The target is a bacterial protein containing a GIY-YIG domain. The site on it spans strands, helices and loops, including the C-terminal tail, and mixes aromatic side chains with charges of both signs.

Target sequence: MKQGYVYIMSNHSRSTLYIGVTSNLERRILEHKSSTGSKFTTHYHLTDLLYYEPVEGMENAIRREKQLKAWHREWKWTLINAENPDLKDLSVGWFTEKEIQEYSRNANGRSP

The starting binder is an antibody Fv: VH: EVTLKESGPALVKPTQTLTLTCTFSGFSFSTGFNTVGWIRQPPGKALEWLANIENHDEKYYNPSLKNRLTISKDTSKNQVVLTMTNMDPVDTATYYCARIRFFRVVVWGQGTMVTVSS VL: DIQMTQSPSSLSASVGDRVTITCLASEDIDRYLAWYQQKPGKAPKLLIYAADRLESGVPSRFSGSGSGTDYTLTISSLQPEDFATYYCQQTDSDSLTFGGGTKVEIK

Here is the predicted structure of the unmutated complex.
Amino acid sequence: MKQGYVYIMSNHSRSTLYIGVTSNLERRILEHKSSTGSKFTTHYHLTDLLYYEPVEGMENAIRREKQLKAWHREWKWTLINAENPDLKDLSVGWFTEKEIQEYSRNANGRSP
Amino acid sequence: EVTLKESGPALVKPTQTLTLTCTFSGFSFSTGFNTVGWIRQPPGKALEWLANIENHDEKYYNPSLKNRLTISKDTSKNQVVLTMTNMDPVDTATYYCARIRFFRVVVWGQGTMVTVSS
Amino acid sequence: DIQMTQSPSSLSASVGDRVTITCLASEDIDRYLAWYQQKPGKAPKLLIYAADRLESGVPSRFSGSGSGTDYTLTISSLQPEDFATYYCQQTDSDSLTFGGGTKVEIK
């Protein structure tokens, strides 16, 4: 059974939140940082990881993602602040600059 | 430079519990996102994945073996421990500790041979 | 679990030969596939990831291809140091699975 992750990305100014779900958190965050993520996150430069949580099973992860997307904006911030009160990018140090540059967007948005 | 080294007994009797320790350097569970796992290889046979552990104590086990396996970590010591219960002669293999990224093995330990016999 | 079927189980070849090894997945793995080389008495070594991308330091005579369920490792001109066992592994799932291996021997 595939493990899932629900995660929240933001831009530098923290004015925009994006909620996503993935079975491979490393791969997905690298996609966002290399502009190979979703059209929305690429357009708004949503490269900073503010929150993530593991979820047992992808069906449950998708359900959790839908739940969080329906939440009021203030509830989303309450969730983030409980674990990340300084609103730091939790993915600092996950990738080298070389890794980010090598995995620029391709035709299918595929990353390693 | 990332390195991993396996340690534990070379000989285990049937029904005993195997405990293997992986000591690694060049990365840490305290920084970044890191996964350490175990893969085994019986003599002359294929590779078989056993278990992974990630930064936030998330653990993954081979479904066919999960009732016999326990993986844990000690972040301050840069160690990962695998325990496998009820050993049998068919479990005779070289056991590798590994650094895993993006669901693939990027660095292998040298491996340690474990023989299960009376 | 995604099952990986690798063929042939062994082959004999001469230095300079073109060698092709096949790996079949039991379901579409979207080119998330790695290839490893293992020499006797040594740990495996990553050669190729994402089906067709060479790991740093791997000679350009190695190449990978494929999509969906069908994948191939090619060695364009076999060298003496290439006599080894090769394994594929799907990297699409958090339950890692390997092919059965292909032993490449001197003819």
């Amino acid at each position: 059974m595939k493990q899932g992750y629900v995660y929240i990305m933001s831009n530098h100014s923290r004015s925009t939140l994006y909620i996503g779900v993935t079975s491979n958190l490393e791969r997905r965050i690298l996609e966002h940082k290399s502009s190979t993520g979703s059209k929305f996150t690429t357009h708004y430069h949503l490269t900073d990881l503010l929150y993530y949580e593991p979820v047992e099973g992808m069906e449950n992860a998708i359900r959790r993602e839908k739940q969080l997307k329906a939440w009021h904006r203030e509830w989303k911030w309450t969730l983030i602040n409980a674990e990340n009160p300084d609103l730091k990018d939790l993915s600092v140090g996950w990738f080298t600059e070389k890794e980010i540059q090598e995995y620029s967007r391709n035709a299918n948005g595929r990353s390693p | 430079e990332v390195t991993l080294k396996e340690s534990g007994p070379a000989l285990v009797k049937p029904t005993q519990t195997l405990t293997l320790t992986c000591t690694f350097s060049g990365f840490s569970f305290s920084t970044g996102f890191n996964t350490v796992g175990w893969i085994r290889q019986p003599p002359g046979k294929a590779l078989e994945w056993l278990a992974n552990i990630e930064n936030h104590d998330e653990k993954y086990y081979n479904p066919s073996l999960k009732n016999r396996l326990t993986i844990s970590k000690d972040t301050s010591k840069n160690q990962v421990v695998l325990t496998m219960t009820n050993m049998d002669p068919v479990d005779t293999a070289t056991y590798y500790c590994a650094r895993i990224r993006f669901f693939r093995v990027v660095v292998w330990g040298q491996g340690t041979m474990v023989t299960v016999s009376s | 679990d995604i099952q990986m079927t690798q063929s042939p189980s062994s082959l004999s070849a001469s230095v300079g030969d073109r060698v092709t090894i096949t790996c079949l997945a039991s379901e579409d793995i979207d080119r998330y596939l790695a290839w490893y080389q293992q020499k006797p008495g040594k740990a495996p070594k990553l050669l190729i990831y994402a089906a067709d991308r060479l790991e740093s330091g791997v000679p350009s005579r190695f190449s990978g291809s494929g999509s969906g369920t069908d994948y191939t490792l090619t060695i364009s001109s076999l060298q003496p140091e290439d006599f080894a066992t090769y394994y594929c592994q799907q990297t699409d799932s958090d339950s890692l699975t390997f092919g059965g291996g292909t032993k490449v021997e001197i003819k």

Residues are numbered sequentially along each chain, not by an antibody scheme, and the binder's are marked heavy-chain or light-chain. Every structure and binding effect described here is a computed prediction, not a measurement. Each design is built on the best design so far and compared with it.

Heavy-chain H56, in CDR-H2, rests against target Y52 and hydrogen-bonds to it. How does H56K affect recognition of the target?

Prediction: Recognition improves greatly, and the swap is kept. The lysine lies along target Y52 and P54, hydrogen-bonds to the Y52 backbone and forms a salt bridge with target E83. Its length and positive charge probably let it reach that acid while preserving the packing.

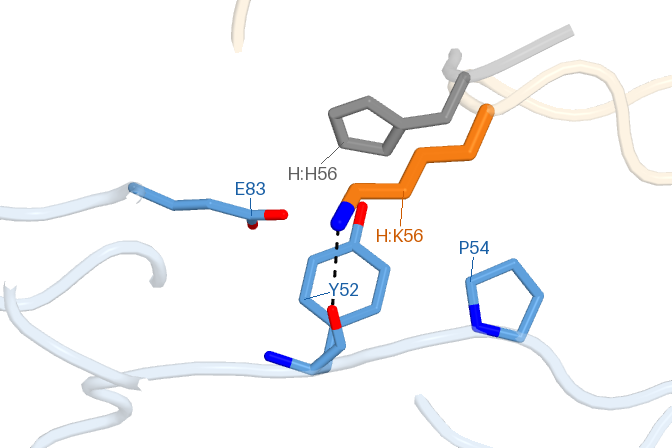
Heavy-chain H56K, with the old side chain in gray, the new one in orange, and target Y52, P54 and E83 in blue. These views use one predicted model apiece and draw its polar contacts as dashes; the discussion ignores those that don't recur across predictions.

Heavy-chain G32 grazes target W94, heavy-chain E58 lies against target Q3, Y5 and P54, and light-chain A50 brushes target S111. Could heavy-chain G32D and E58Y, with light-chain A50G, give a tighter hold?

Prediction: No, a looser hold, so all three are dropped. The tyrosine adds hydrogen bonds to target Q3 and the V55 backbone, but the aspartate only skims the surface and the glycine makes no steady contact. Some light-chain contacts with target R110 also disappear. No single swap can be blamed.

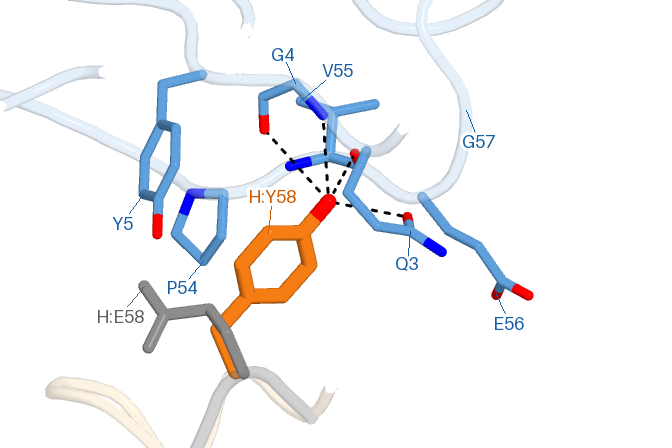
Heavy-chain E58Y near target Q3, Y5, P54 and V55.

Heavy-chain F33, in CDR-H1, sits among target L25, E26, Y52 and W94. What happens to binding when the binder carries F33S?

Prediction: Binding probably deteriorates sharply, and phenylalanine stays. The binder can no longer be placed on the target with confidence. A small, polar serine presumably cannot fill the largely hydrophobic space that the ring occupies.

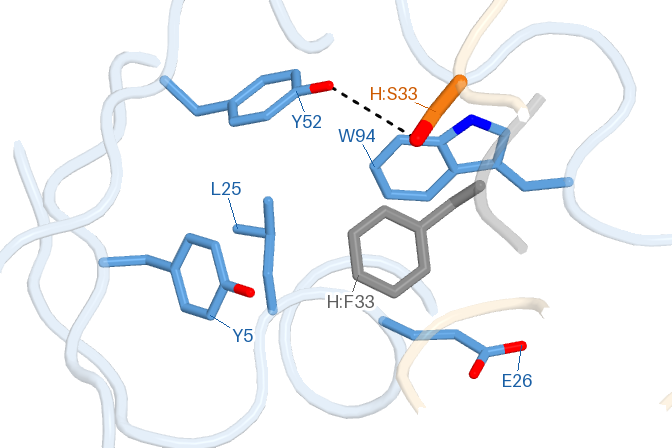
Heavy-chain F33S, shown with target L25, E26, Y52 and W94.

Back in CDR-H2, heavy-chain E58 touches target Q3, Y5 and P54. Is the E58V variant a weaker or stronger partner?

Prediction: Stronger, it appears, and E58V joins H56K. Valine keeps the contacts with target Q3 and P54. The glutamate has no salt bridge to the target here, so a compact nonpolar group may offer similar packing without the cost of partly burying a charge.

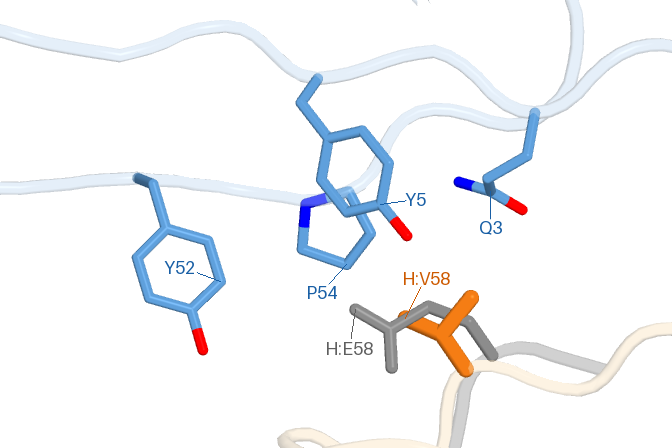
Heavy-chain E58V beside target Q3, Y5, Y52 and P54.

Light-chain Y49, a framework residue, leans on target P112. Should Y49L be considered a downgrade from the best design so far?

Prediction: No, essentially a lateral move, and it is not adopted. Leucine meets the same proline, which suggests that this contact needs neither an aromatic ring nor a hydroxyl.

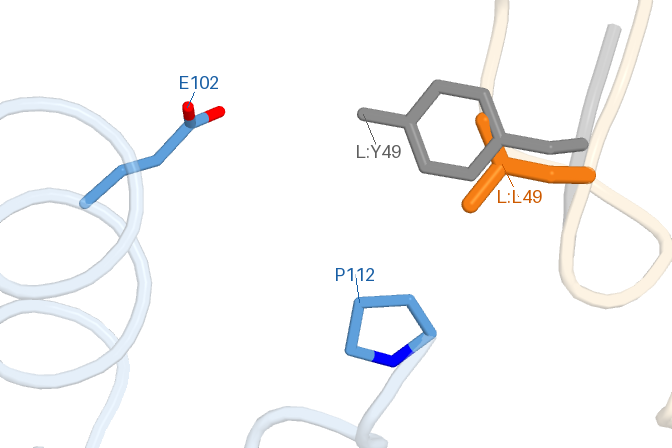
Light-chain Y49L with target E102 and P112.

Heavy-chain F33 nestles against target L25, E26, Y52 and W94. Heavy-chain Y60 touches target Q3 and hydrogen-bonds to target Y5, while heavy-chain F103 rests on target N24. After F33L, Y60E and F103Y together, does the binder attach better than before?

Prediction: No, it attaches much less well, and the set is discarded. No reliable arrangement of the complex emerges. Losing the heavy-chain F33 ring is a plausible cause, given the serine result, but the other swaps may contribute.

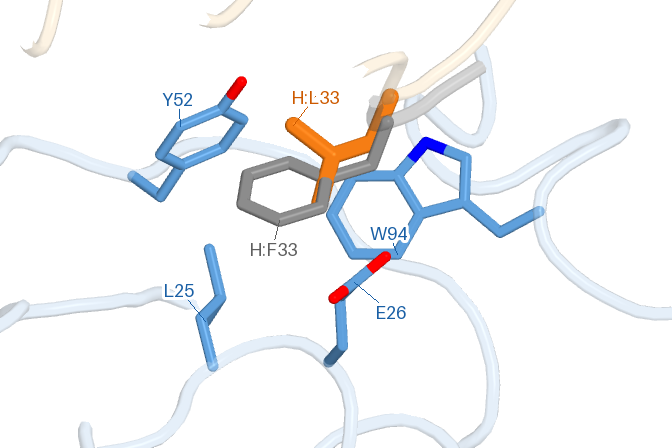
Heavy-chain F33L, shown with target L25, E26, Y52 and W94.

Heavy-chain F102, in CDR-H3, contacts target E26, R27, L30, F95 and P112, and its backbone hydrogen-bonds to E26 and R27. What does F102L do to recognition?

Prediction: Recognition looks essentially the same, so phenylalanine remains. Leucine gives up target L30, P112 and the bond to R27, while new contacts appear elsewhere, including a salt bridge from heavy-chain R104 to target E99. These gains may offset the losses.

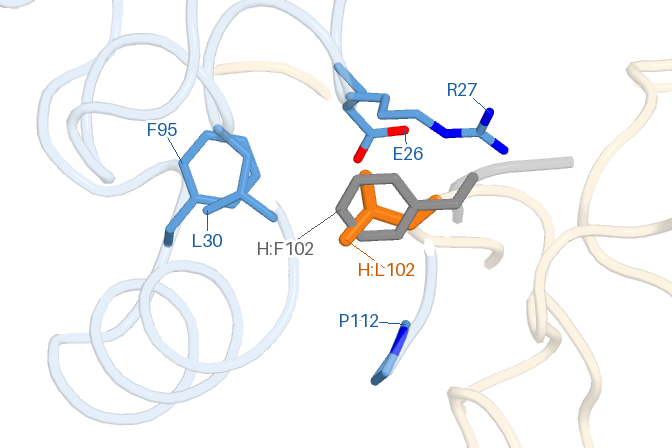
Heavy-chain F102L among target E26, R27, L30, F95 and P112.

Light-chain R31 lies against target R110 despite their like charges, light-chain R53 touches target N106, and light-chain D94 hydrogen-bonds to the backbone of target Q3. Could R31G, R53N and D94S together tighten the hold?

Prediction: No, the hold stays similar, and none is kept. All three positions now make little or no contact. Relief from charge repulsion might balance the lost interactions, or these residues may simply matter little.

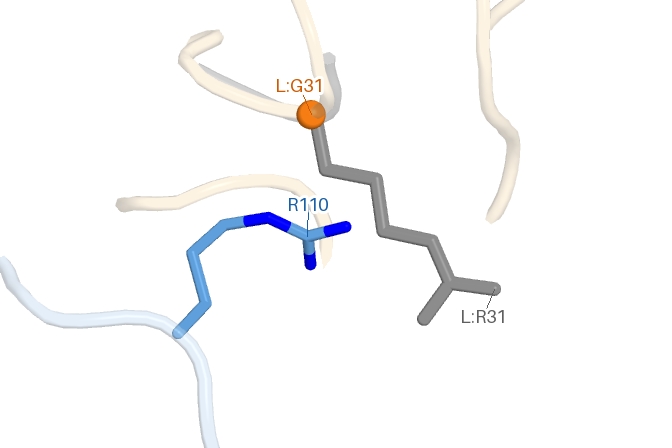
Light-chain R31G next to target R110.

Heavy-chain F33 still meets target L25, E26, Y52 and W94. What becomes of binding with F33V?

Prediction: Binding probably falls steeply, and the swap is rejected. The modelled complex is too uncertain to show contacts. Since valine fails as serine does, hydrophobicity alone seems insufficient, and the ring's size and flat shape probably matter.

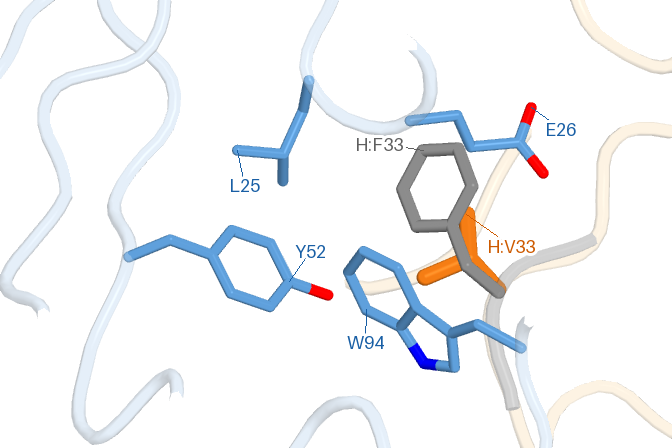
Heavy-chain F33V, shown with target L25, E26, Y52 and W94.

Heavy-chain R101 forms a salt bridge with target E99 and hydrogen-bonds to the backbone of target W94. Light-chain Y32 rests on target R27, and light-chain D94 bonds to the backbone of target Q3. Do heavy-chain R101W and light-chain Y32V and D94W make a weaker or stronger partner?

Prediction: Much weaker, it appears, so none carries forward. The binder sits differently, with heavy-chain W101 against target E26 and W94, light-chain W94 against target Q3, Y5 and P54, and the valine just reaching target N24. The lost salt bridge and added bulk are both possible causes, but this design cannot separate them.

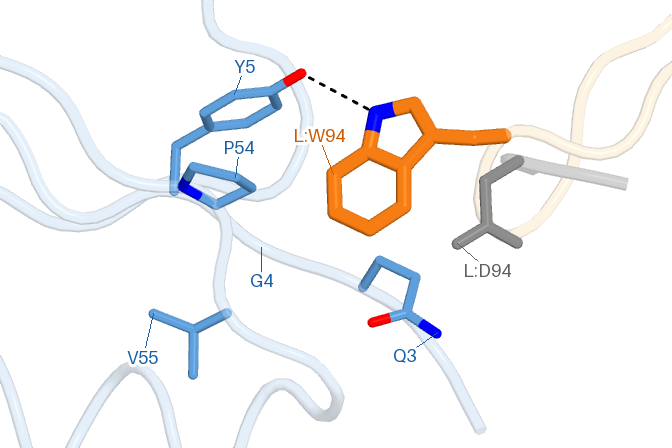
Light-chain D94W near target Q3, Y5 and P54, with the old binder overlaid on the new pose.

Light-chain Y32, in CDR-L1, lies alongside target R27. Is Y32K a step down from the best design so far?

Prediction: No, a step sideways, and tyrosine stays. Lysine also lies against R27, although both are positive. Its flexible chain may provide contact while keeping the charges apart.

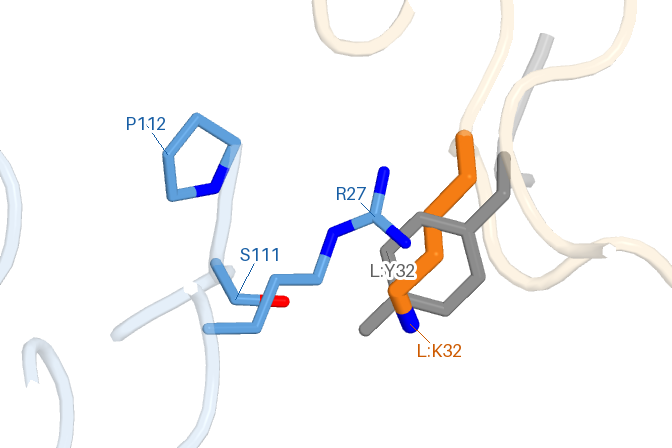
Light-chain Y32K with target R27, S111 and P112.

Light-chain T91, in CDR-L3, hydrogen-bonds through its backbone to target R27. Does the binder attach better after T91I?

Prediction: No, it attaches far less well, and threonine is retained. Isoleucine makes no lasting contact. Although other residues pick up target R27, heavy-chain F102 loses it, and heavy-chain F33 loses target Y52. The larger, nonpolar side chain probably disturbs how the loops fit around that arginine.

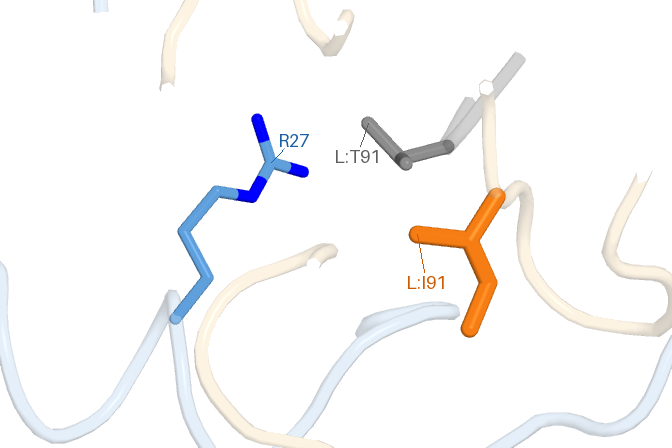
Light-chain T91I and target R27.

Light-chain D52, in CDR-L2, has no steady contact with the target in the best design so far. How does D52N affect recognition?

Prediction: Recognition looks unchanged, and the swap is left out. Asparagine makes no steady contact either, which may explain why removing the charge matters so little.

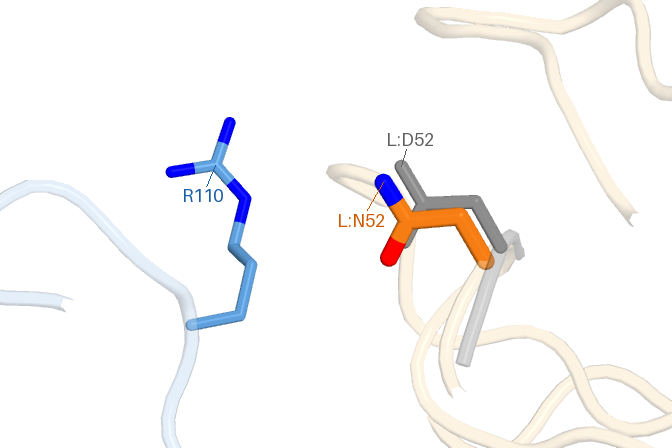
Light-chain D52N, shown with target R110.

Light-chain Y32 still rests against target R27. Could removing its hydroxyl with Y32F give a firmer hold?

Prediction: No, the hold stays similar, and the swap is not taken up. Phenylalanine keeps R27 and also touches target S111 and P112. The hydroxyl seems dispensable, and the extra contacts bring no evident benefit.

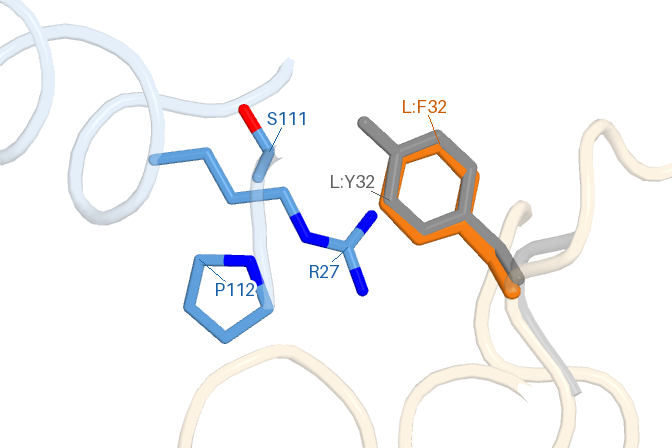
Light-chain Y32F beside target R27, S111 and P112.

What happens to binding when light-chain Y32W replaces that same tyrosine, next to target R27, with a larger ring system?

Prediction: Binding probably stays level, so tyrosine again remains. Tryptophan touches target R27 and S111. Light-chain D92 gains a salt bridge to R27 while heavy-chain F102 loses its backbone bond to it, possibly an even trade.

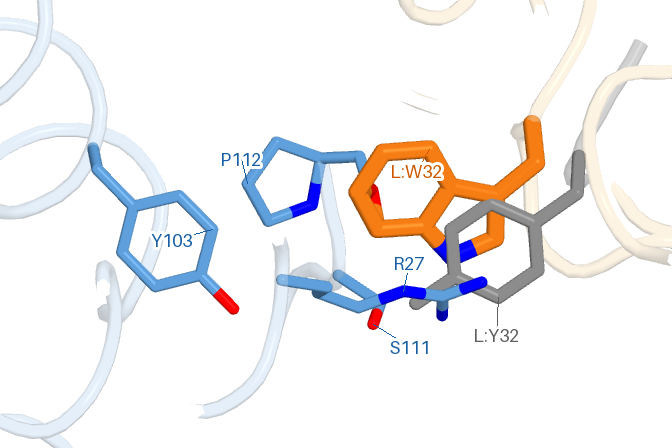
Light-chain Y32W with target R27, Y103, S111 and P112.

Heavy-chain Y60 touches target Q3 and hydrogen-bonds to target Y5. Light-chain Y32 leans on target R27, which light-chain D92 only grazes. Is a variant with heavy-chain Y60I and light-chain Y32H and D92K a weaker or stronger partner?

Prediction: Stronger, it appears, and all three are kept. Isoleucine loses the bond to target Y5 and merely brushes Q3, histidine stays against target R27, and lysine hardly meets that arginine. These contacts do not explain the gain, and no one swap can take the credit.

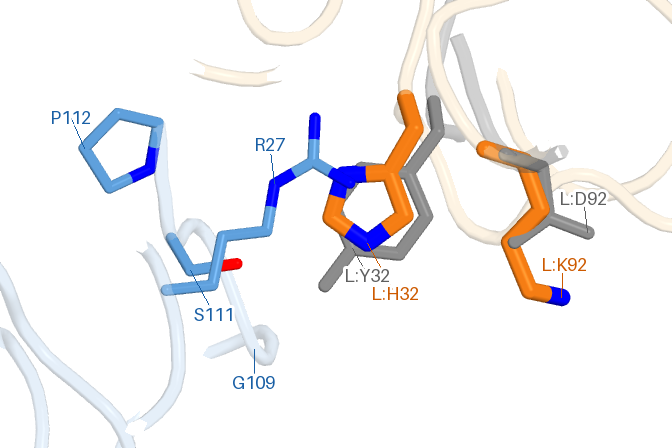
Light-chain Y32H and D92K near target R27, G109, S111 and P112.

This design is the best overall and is predicted to bind far better than the start. It carries heavy-chain H56K, E58V and Y60I with light-chain Y32H and D92K.

Its sequence is: VH: EVTLKESGPALVKPTQTLTLTCTFSGFSFSTGFNTVGWIRQPPGKALEWLANIENKDVKIYNPSLKNRLTISKDTSKNQVVLTMTNMDPVDTATYYCARIRFFRVVVWGQGTMVTVSS VL: DIQMTQSPSSLSASVGDRVTITCLASEDIDRHLAWYQQKPGKAPKLLIYAADRLESGVPSRFSGSGSGTDYTLTISSLQPEDFATYYCQQTKSDSLTFGGGTKVEIK

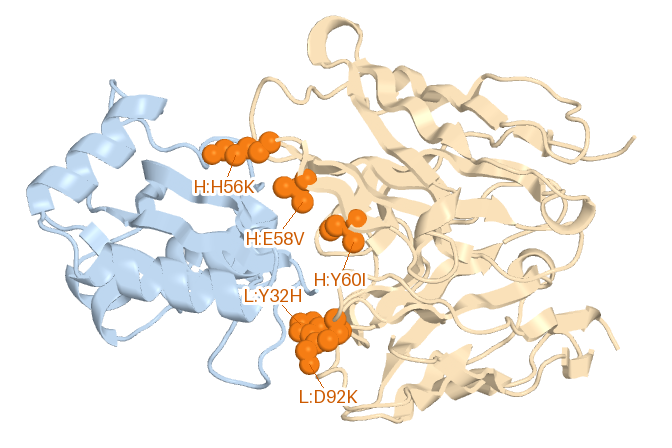
The whole final complex, with the target in pale blue, the binder in pale orange and side chains that differ from the start as orange spheres.

What, then, does this target want from a binder? The predictions favor a large aromatic side chain at heavy-chain 33, where phenylalanine fits among target L25, E26, Y52 and W94. They favor a long, positive lysine at heavy-chain 56 to reach target E83, a compact nonpolar valine at heavy-chain 58 against target Q3 and P54, and a small, polar threonine at light-chain 91 beside target R27.

In CDR-H3, heavy-chain 102 accepts either phenylalanine or leucine against target E26, R27 and F95. Heavy-chain R101 pairs with target E99 and seems worth preserving, though it is never changed alone. There is more freedom at light-chain 32, where several rings and lysine all reach target R27, and light-chain 49 and 52 tolerate the swaps tried. Heavy-chain I60 with light-chain H32 and K92 is supported only as a set.

The predictions argue against shrinking heavy-chain F33 or putting a bulkier nonpolar residue at light-chain 91. They also caution against judging a swap by the contacts it adds, since a design can touch more of this target and be expected to bind no better.